The target, an IS200/IS605 family transposase from an unclassified Prevotella (possibly one domain of it): MSKVFALYHIVFATSRRQPSLHGIDRQSFHRVIVNIAGEKNSKVFCINSVDDHLHLLVNLSATVSLSAFMNAIKAKSSSWVKHHSNSKTFTSWCSGYYACTVSPSMMKKSIAYIESQQEHHQRMNFDNEMRRIFEKLGLEYHPDELT

The starting design, a 94-residue minibinder: SEQKRALLEYFDEYLGEKEYDKADIFSDPEFSRKFLKGFVEFLDKFEEKGMTPDEVEEFGRRYAKEEGLDEEKFMRGFFALARDYIELLLQEEQ

Backbone model:
């Protein structure tokens, strides 16, 4: 029987990066995300969100594809934001997402980074944040890829 | 390894039959920030040379006291997340 290690750092944003999560009950929103992941037999190690995107560190179940996981996360959380949050401006998530595997040795750095997202957004916008992430991977970030 | 399995048994005994809702860790931003900082410190120590169940418990309780956190709320979340981490490591070893 194969054993699959699938720890992912995932980032996805609101449509057009509008700050449409502003003012929502962040505690309930995070709980919704964690519960959806649990329904997919996946273990969340860290979550943090700001007004226009969120970060998630999750050990994805070997029985669930990343695309199926992201479809469930986006669909169910979109429904929650529209119907059960105080957001007046949320319409949808951006269609794309960033996902990259994380080795166990990098897990603590990923958690520290994700935990500090509110502080990062006081000093850095989304495009600059994604550019730094891509630079660490040796990749080039083009801002129009996540709109 | 036998040491990691002993930790899992210890965590299971502490947590009992009731499944801990890990969403409680992430629901309050201030608690979550302090919790995850402590978890990262735990990972650092554990990766250096491992820890016995008593050492993990002592670490968690000392950290919760130093940060002014509800000790029992912290310890249940800490053991639940540490359990998932140890399970991840055992999954990788197999």
């Amino acid at each position: 029987m194969s054993k699959v290690f699938a720890l992912y750092h995932i980032v996805f944003a609101t449509s057009r990066r509008q700050p449409s999560l502003h003012g929502i009950d962040r505690q309930s929103f995070h709980r919704v995300i964690v519960n959806i992941a649990g329904e997919k037999n996946s273990k969340v190690f860290c979550i943090n969100s700001v007004d226009d995107h969120l970060h998630l560190l999750v050990n994805l179940s070997a029985t669930v594809s990343l695309s199926a996981f992201m479809n469930a996360i986006k669909a169910k959380s979109s429904s929650w934001v529209k119907h059960h949050s105080n957001s007046k401006t949320f319409t949808s998530w951006c269609s794309g997402y960033y996902a990259c595997t994380v080795s166990p040795s990098m897990m603590k750095k990923s958690i520290a980074y994700i935990e500090s997202q509110q502080e990062h957004h006081q000093r850095m916008n989304f495009d600059n944040e994604m550019r730094r992430i891509f630079e660490k991977l040796g990749l080039e970030y083009h801002p129009d890829e996540l709109t | 390894s036998e040491q990691k399995r002993a930790l899992l048994e210890y965590f299971d005994e502490y947590l009992g039959e009731k499944e801990y809702d890990k969403a409680d860790i992430f629901s309050d931003p201030e608690f979550s920030r302090k919790f995850l900082k402590g978890f990262v410190e735990f990972l650092d120590k554990f990766e250096e040379k491992g820890m016995t169940p008593d050492e993990v418990e002592e670490f968690g309780r000392r950290y919760a006291k130093e940060e002014g956190l509800d000790e029992e709320k912290f310890m249940r979340g800490f053991f639940a997340l540490a359990r998932d981490y140890i399970e991840l490591l055992l999954q990788e070893e197999q």

The site had two main parts. Binder helix 2 lay against the target's helical stretch from Gln27 to Val34 and its strand from Lys43 to Ile47. Binder helix 3 met the target helix bearing Lys108, Ile111 and Glu115, while helix 5 bridged the two parts, touching target Phe45, Met107 and Pro104.

All structures and binding outcomes here are computed predictions, with no affinity measurements behind them. Each mutant was made from the best design so far, the reference, and compared with it.

## Mutant 1

Phe26→Tyr was predicted to come out level with the reference. In helix 2, the phenylalanine had nestled against target Val34 and Val44 through Ile47, and hydrogen-bonded to His30 through backbone. Tyrosine kept much of that packing and bonded to the Phe45 backbone instead, apparently an even trade.

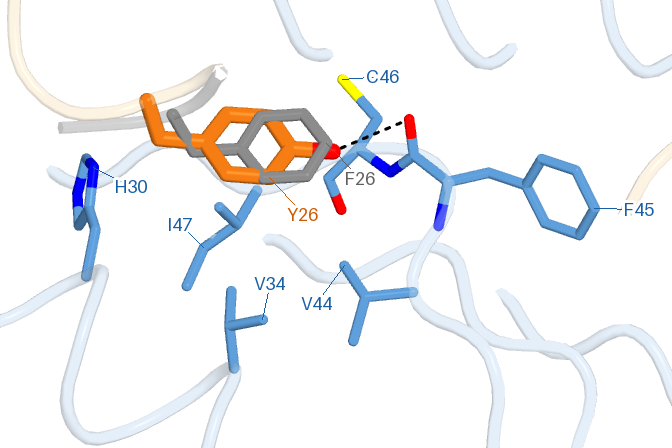
Phe26→Tyr beside His30, Val34, Phe45 and Ile47, with the old side chain gray, the new one orange and target residues blue. Dashes in these pictures mark polar contacts in a single prediction; the discussion ignores those that don't recur across predictions.

## Mutant 2

With Phe26→Asp and Glu47→Met swapped in, the binder was modelled as far weaker and could not be placed reliably. One change put a carboxylate into a largely hydrophobic patch, and the other removed helix 3's Glu47 salt bridge to target Lys108. The first seemed costlier chemically, but neither was tried alone.

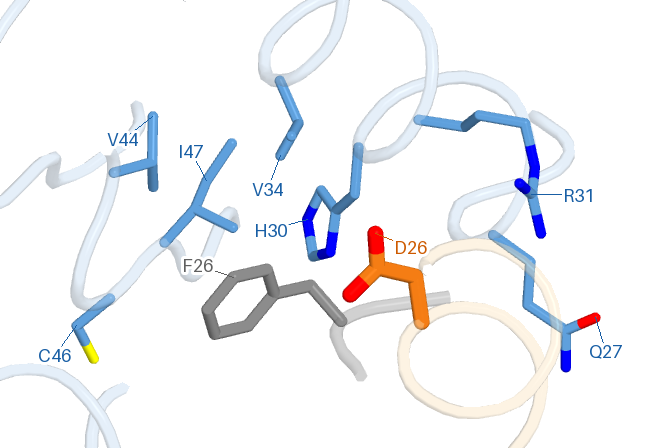
Phe26→Asp, laid onto the earlier design's pose, near target His30, Val34 and Ile47.

## Mutant 3

As for Glu47→Asp, predicted binding was about as good as before. The shorter acid only grazed target Lys108, suggesting that the salt bridge was dispensable, although a new hydrogen bond from binder Asp24 to target Gln27 may have compensated.

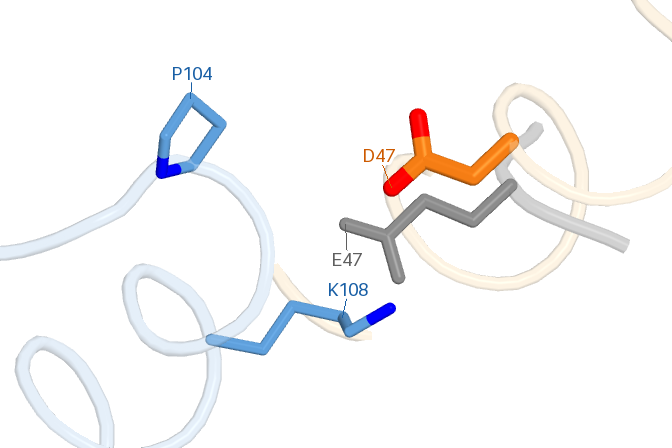
Glu47→Asp with target Pro104 and Lys108.

## Mutant 4

Asp44→Leu made the binder worse in the prediction, leaving its position uncertain. The aspartate, in helix 3, had both rested against target Lys108 and paired with its charge. A branched hydrocarbon may have been a poor neighbor for that charged group.

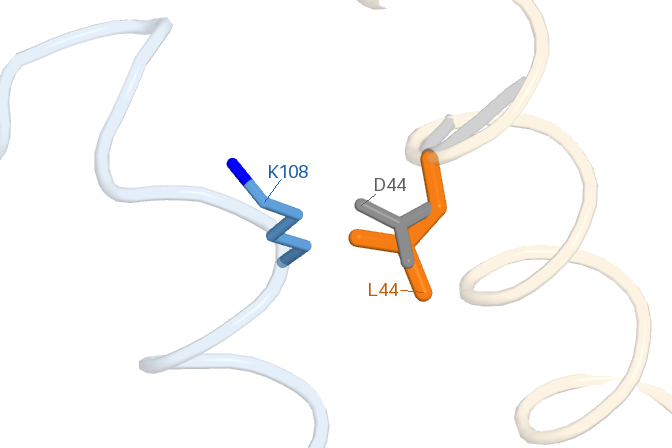
Asp44→Leu beside target Lys108.

## Mutant 5

Ser27→Lys with Tyr85→Gln drew a computed verdict of a large loss, with no dependable binding mode. Ser27 in helix 2 had touched target Gln27, and Tyr85 in helix 5 had covered target Met107. Either a positive charge near target Arg31 or the loss of that aromatic cover could have been responsible.

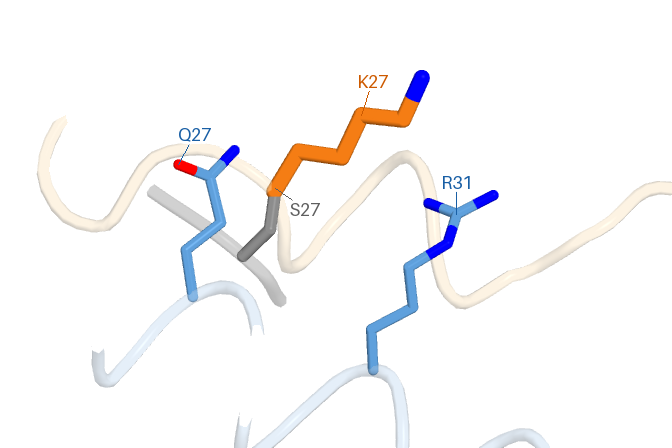
Ser27→Lys near target Gln27 and Arg31.

## Mutant 6

Asp28→Glu was expected to finish even with the reference. This loop residue only brushed target Gln27 in either form, so lengthening the acid changed little.

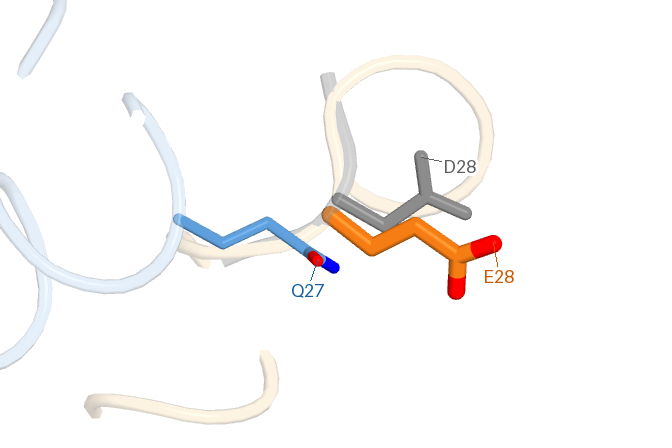
Asp28→Glu beside target Gln27.

## Mutant 7

Putting in Ser27→Asn and Phe39→Met gave a far weaker predicted binder with no trustworthy placement. Asparagine added bulk beside target Gln27, while methionine replaced a rigid helix 3 ring that had leaned on target Ile111. Both mutants altering Ser27 had now fared badly, but each carried another plausible cause.

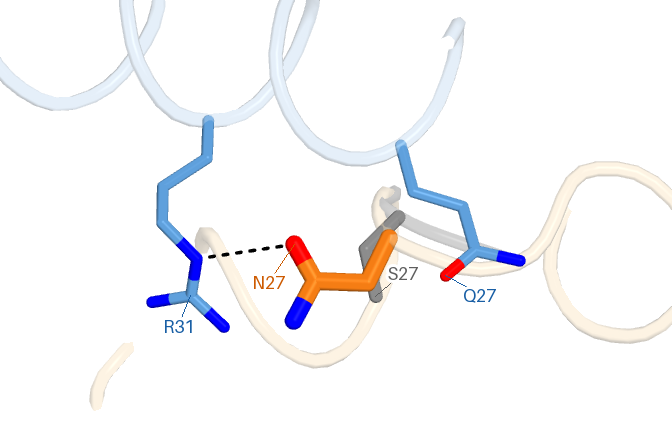
Ser27→Asn near target Gln27 and Arg31.

## Mutant 8

For Phe26→Tyr together with Leu36→Met, modelled binding improved, and this became the reference. Met36 in helix 3 kept leucine's contacts with target Ile111 and Glu115 and also reached Cys46, while Tyr26 held only Val34 and Ile47. Binder Leu43 and Leu89 gained target Met107 and Pro104 respectively, though binder Asp21 lost its salt bridge to Arg31. Since tyrosine alone had been neutral, the longer, flexible methionine probably tipped the balance, at least with tyrosine present.

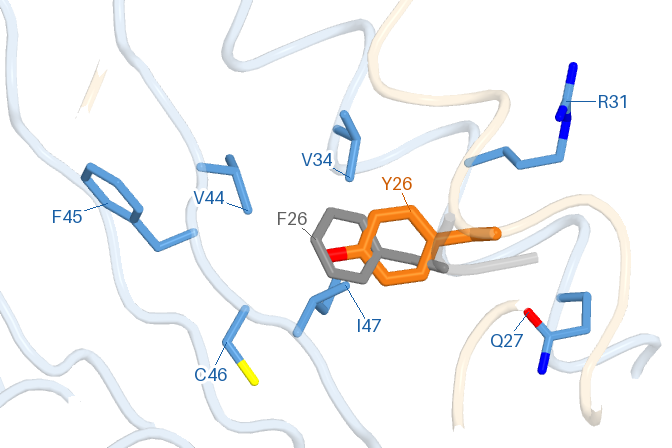
Phe26→Tyr with target Arg31, Val34, Cys46 and Ile47.

## Mutant 9

Gln91→Glu made no real difference to predicted binding. This helix 5 residue skimmed target Val4 and Phe5, and glutamate added only a glancing approach to Asn59, finding no partner for its charge.

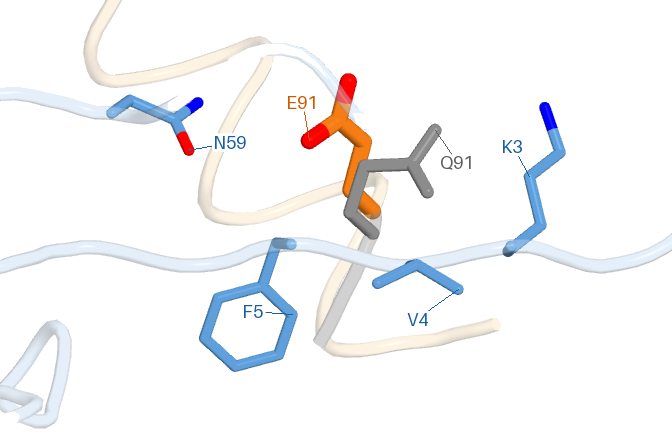
Gln91→Glu near target Val4, Phe5 and Asn59.

## Mutant 10

The computed verdict on Leu81→Phe was a gain, and it was carried forward. Both side chains lay against target Phe45 from helix 5, but a ring plausibly offered that aromatic a broader surface. Elsewhere, binder Lys22 shed its close approach to the like-charged target Lys43 and hydrogen-bonded to the Val44 backbone, which may also have helped.

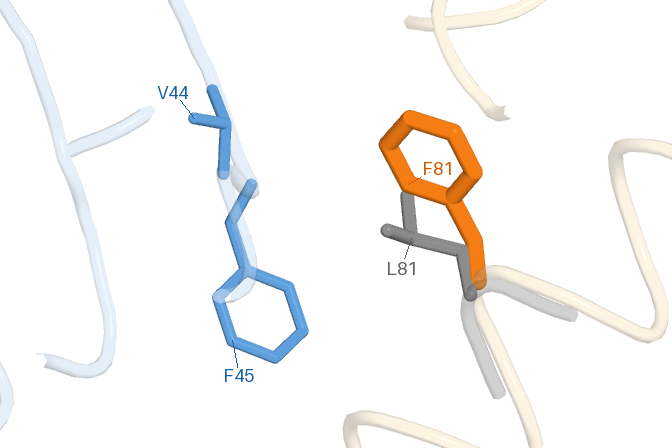
Leu81→Phe against target Val44 and Phe45.

## Mutant 11

Glu19→Tyr was predicted to tie with the reference. Neither side chain made lasting contact with the target from this loop, so the ring had nothing evident to contribute.

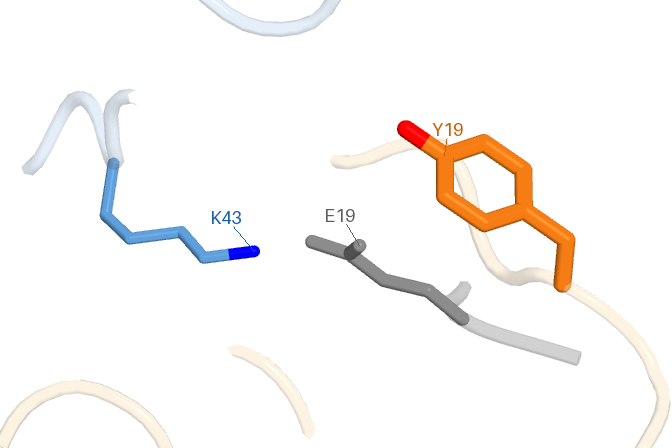
Glu19→Tyr near target Lys43.

## Mutant 12

Swapping back with Tyr26→Phe left a far weaker binder in the model. In the current reference, tyrosine touched target His30 and Arg31 as well as Val34 and Ile47. Phenylalanine kept only the hydrophobic pair, and binder Ser32 lost its hydrogen bond to target Gln27. The two rings had been interchangeable at the start, so the hydroxyl's value apparently depended on the background, now containing Met36 and Phe81.

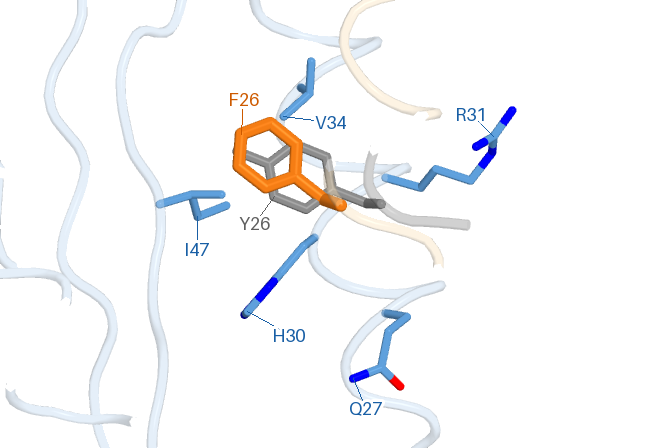
Tyr26→Phe among target His30, Arg31, Val34 and Ile47.

## Mutant 13

With Ser32→Asn and Leu43→Gln, both in helix 3, the binder was expected to bind worse. Asparagine gave up serine's hydrogen bond to target Gln27, and glutamine kept target Lys108 but lost leucine's hydrophobic contact with Met107. Either could have accounted for the drop.

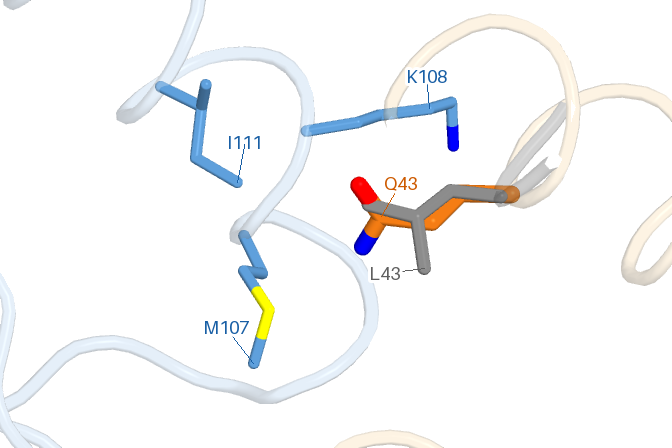
Leu43→Gln near target Met107, Lys108 and Ile111.

## Mutant 14

Lys22→Tyr made for better predicted binding and became the reference. At this helix 2 position, lysine's hydrogen bond to the target Val44 backbone gave way to a ring lying against Lys43 and Val44. An uncharged aromatic probably suited the target lysine's aliphatic stem better than another cation did. Binder Phe39 also gained target Met107.

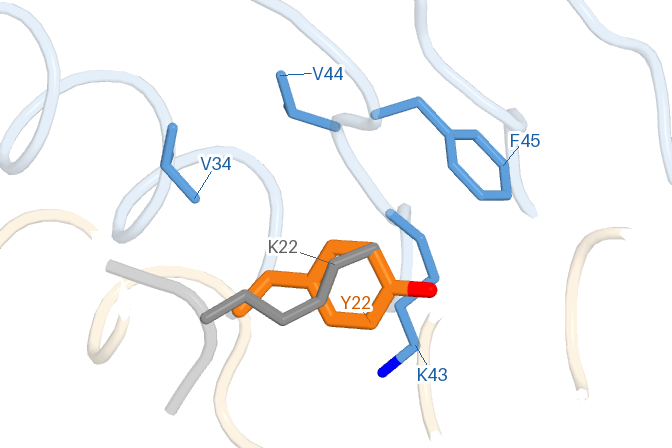
Lys22→Tyr beside target Lys43 and Val44.

## Mutant 15

Asp44→Glu was judged neutral in the computation. Glutamate stayed against target Lys108 but lost the salt bridge. That bridge alone therefore seemed insufficient to explain the leucine result, and keeping an acidic or polar group here may have mattered more.

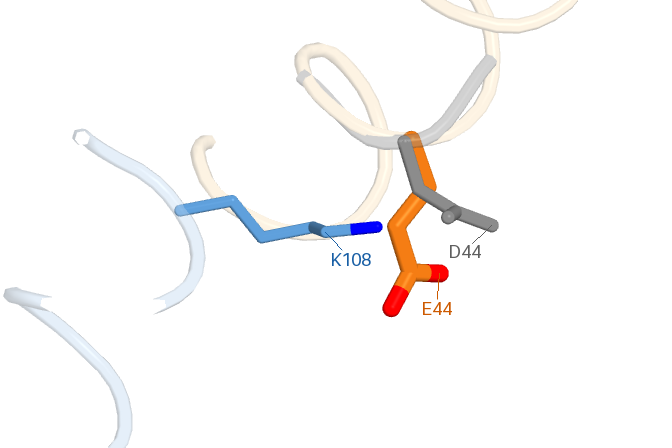
Asp44→Glu beside target Lys108.

## Mutant 16

Pro29→Ser was expected to match the reference. Both residues touched target Gln27 from the start of helix 3, so the proline ring did not appear essential.

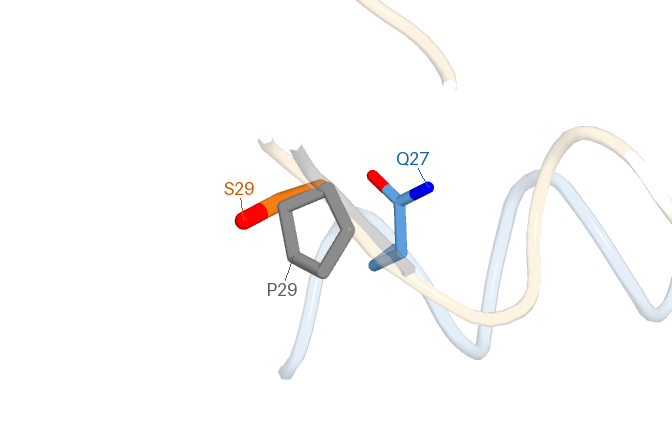
Pro29→Ser beside target Gln27.

## Mutant 17

With Gln91→Tyr in place, the binder was modelled as binding much like the reference. Glutamine had by now formed a hydrogen bond to the target Phe5 backbone. Tyrosine traded it for packing against Lys3 and Phe5, while binder Glu92 gained hydrogen bonding to target Ser105, with no evident net benefit.

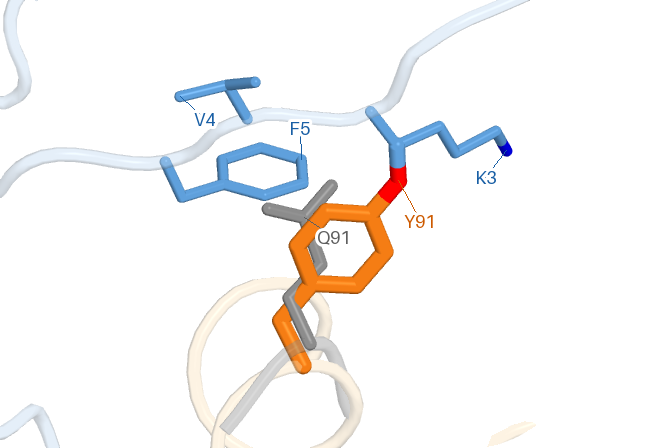
Gln91→Tyr near target Lys3, Val4 and Phe5.

## Mutant 18

As for Glu47→Val, predicted binding held about steady, although valine lost the salt bridge to target Lys108 and made no persistent contact. Along with the aspartate result, this marked the position as tolerant and pointed toward Asp26 as the likelier cause of mutant 2's loss.

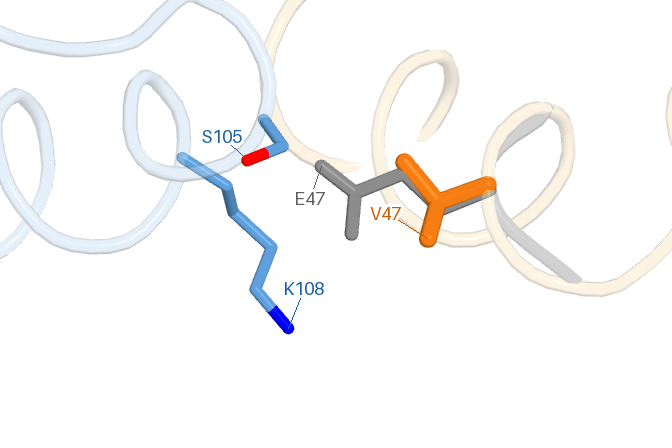
Glu47→Val near target Ser105 and Lys108.

## The final design

The best design was mutant 14, carrying Lys22→Tyr, Phe26→Tyr, Leu36→Met and Leu81→Phe. It was predicted to bind far better than the start, with a confidently modelled interface.

Its sequence: SEQKRALLEYFDEYLGEKEYDYADIYSDPEFSRKFMKGFVEFLDKFEEKGMTPDEVEEFGRRYAKEEGLDEEKFMRGFFAFARDYIELLLQEEQ

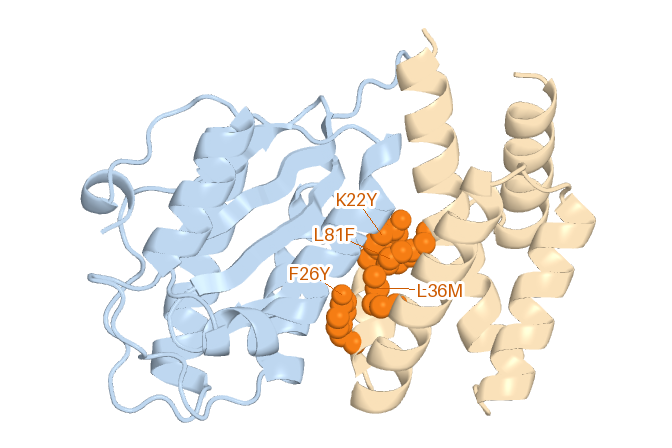
The whole final complex, with the target pale blue, the binder pale orange and side chains that differ from the start as orange spheres.

## What this target wants

The predictions favored large aromatic and hydrophobic side chains along the target strand from Lys43 to Ile47. That meant tyrosine at binder position 22 over target Lys43 and Val44, phenylalanine at 81 against Phe45, and methionine at 36 reaching Cys46 and Ile111. Position 26 called for an aromatic against target Val34 and Ile47, and specifically tyrosine once Met36 and Phe81 were present.

They also supported keeping binder Phe39, Leu43 and Tyr85 around target Met107 and Ile111, and the small Ser27 and Ser32 near target Gln27, although these were only ever changed in pairs. Beside target Lys108, either acid served at binder position 44, while positions 19, 28, 29, 47 and 91 tolerated the replacements tried.

The choices to avoid were leucine at 44, a return to phenylalanine at 26 in the improved background and, less certainly, an acid at 26 or a positive charge at 22. Overall, the models rewarded close nonpolar fit more than any single salt bridge.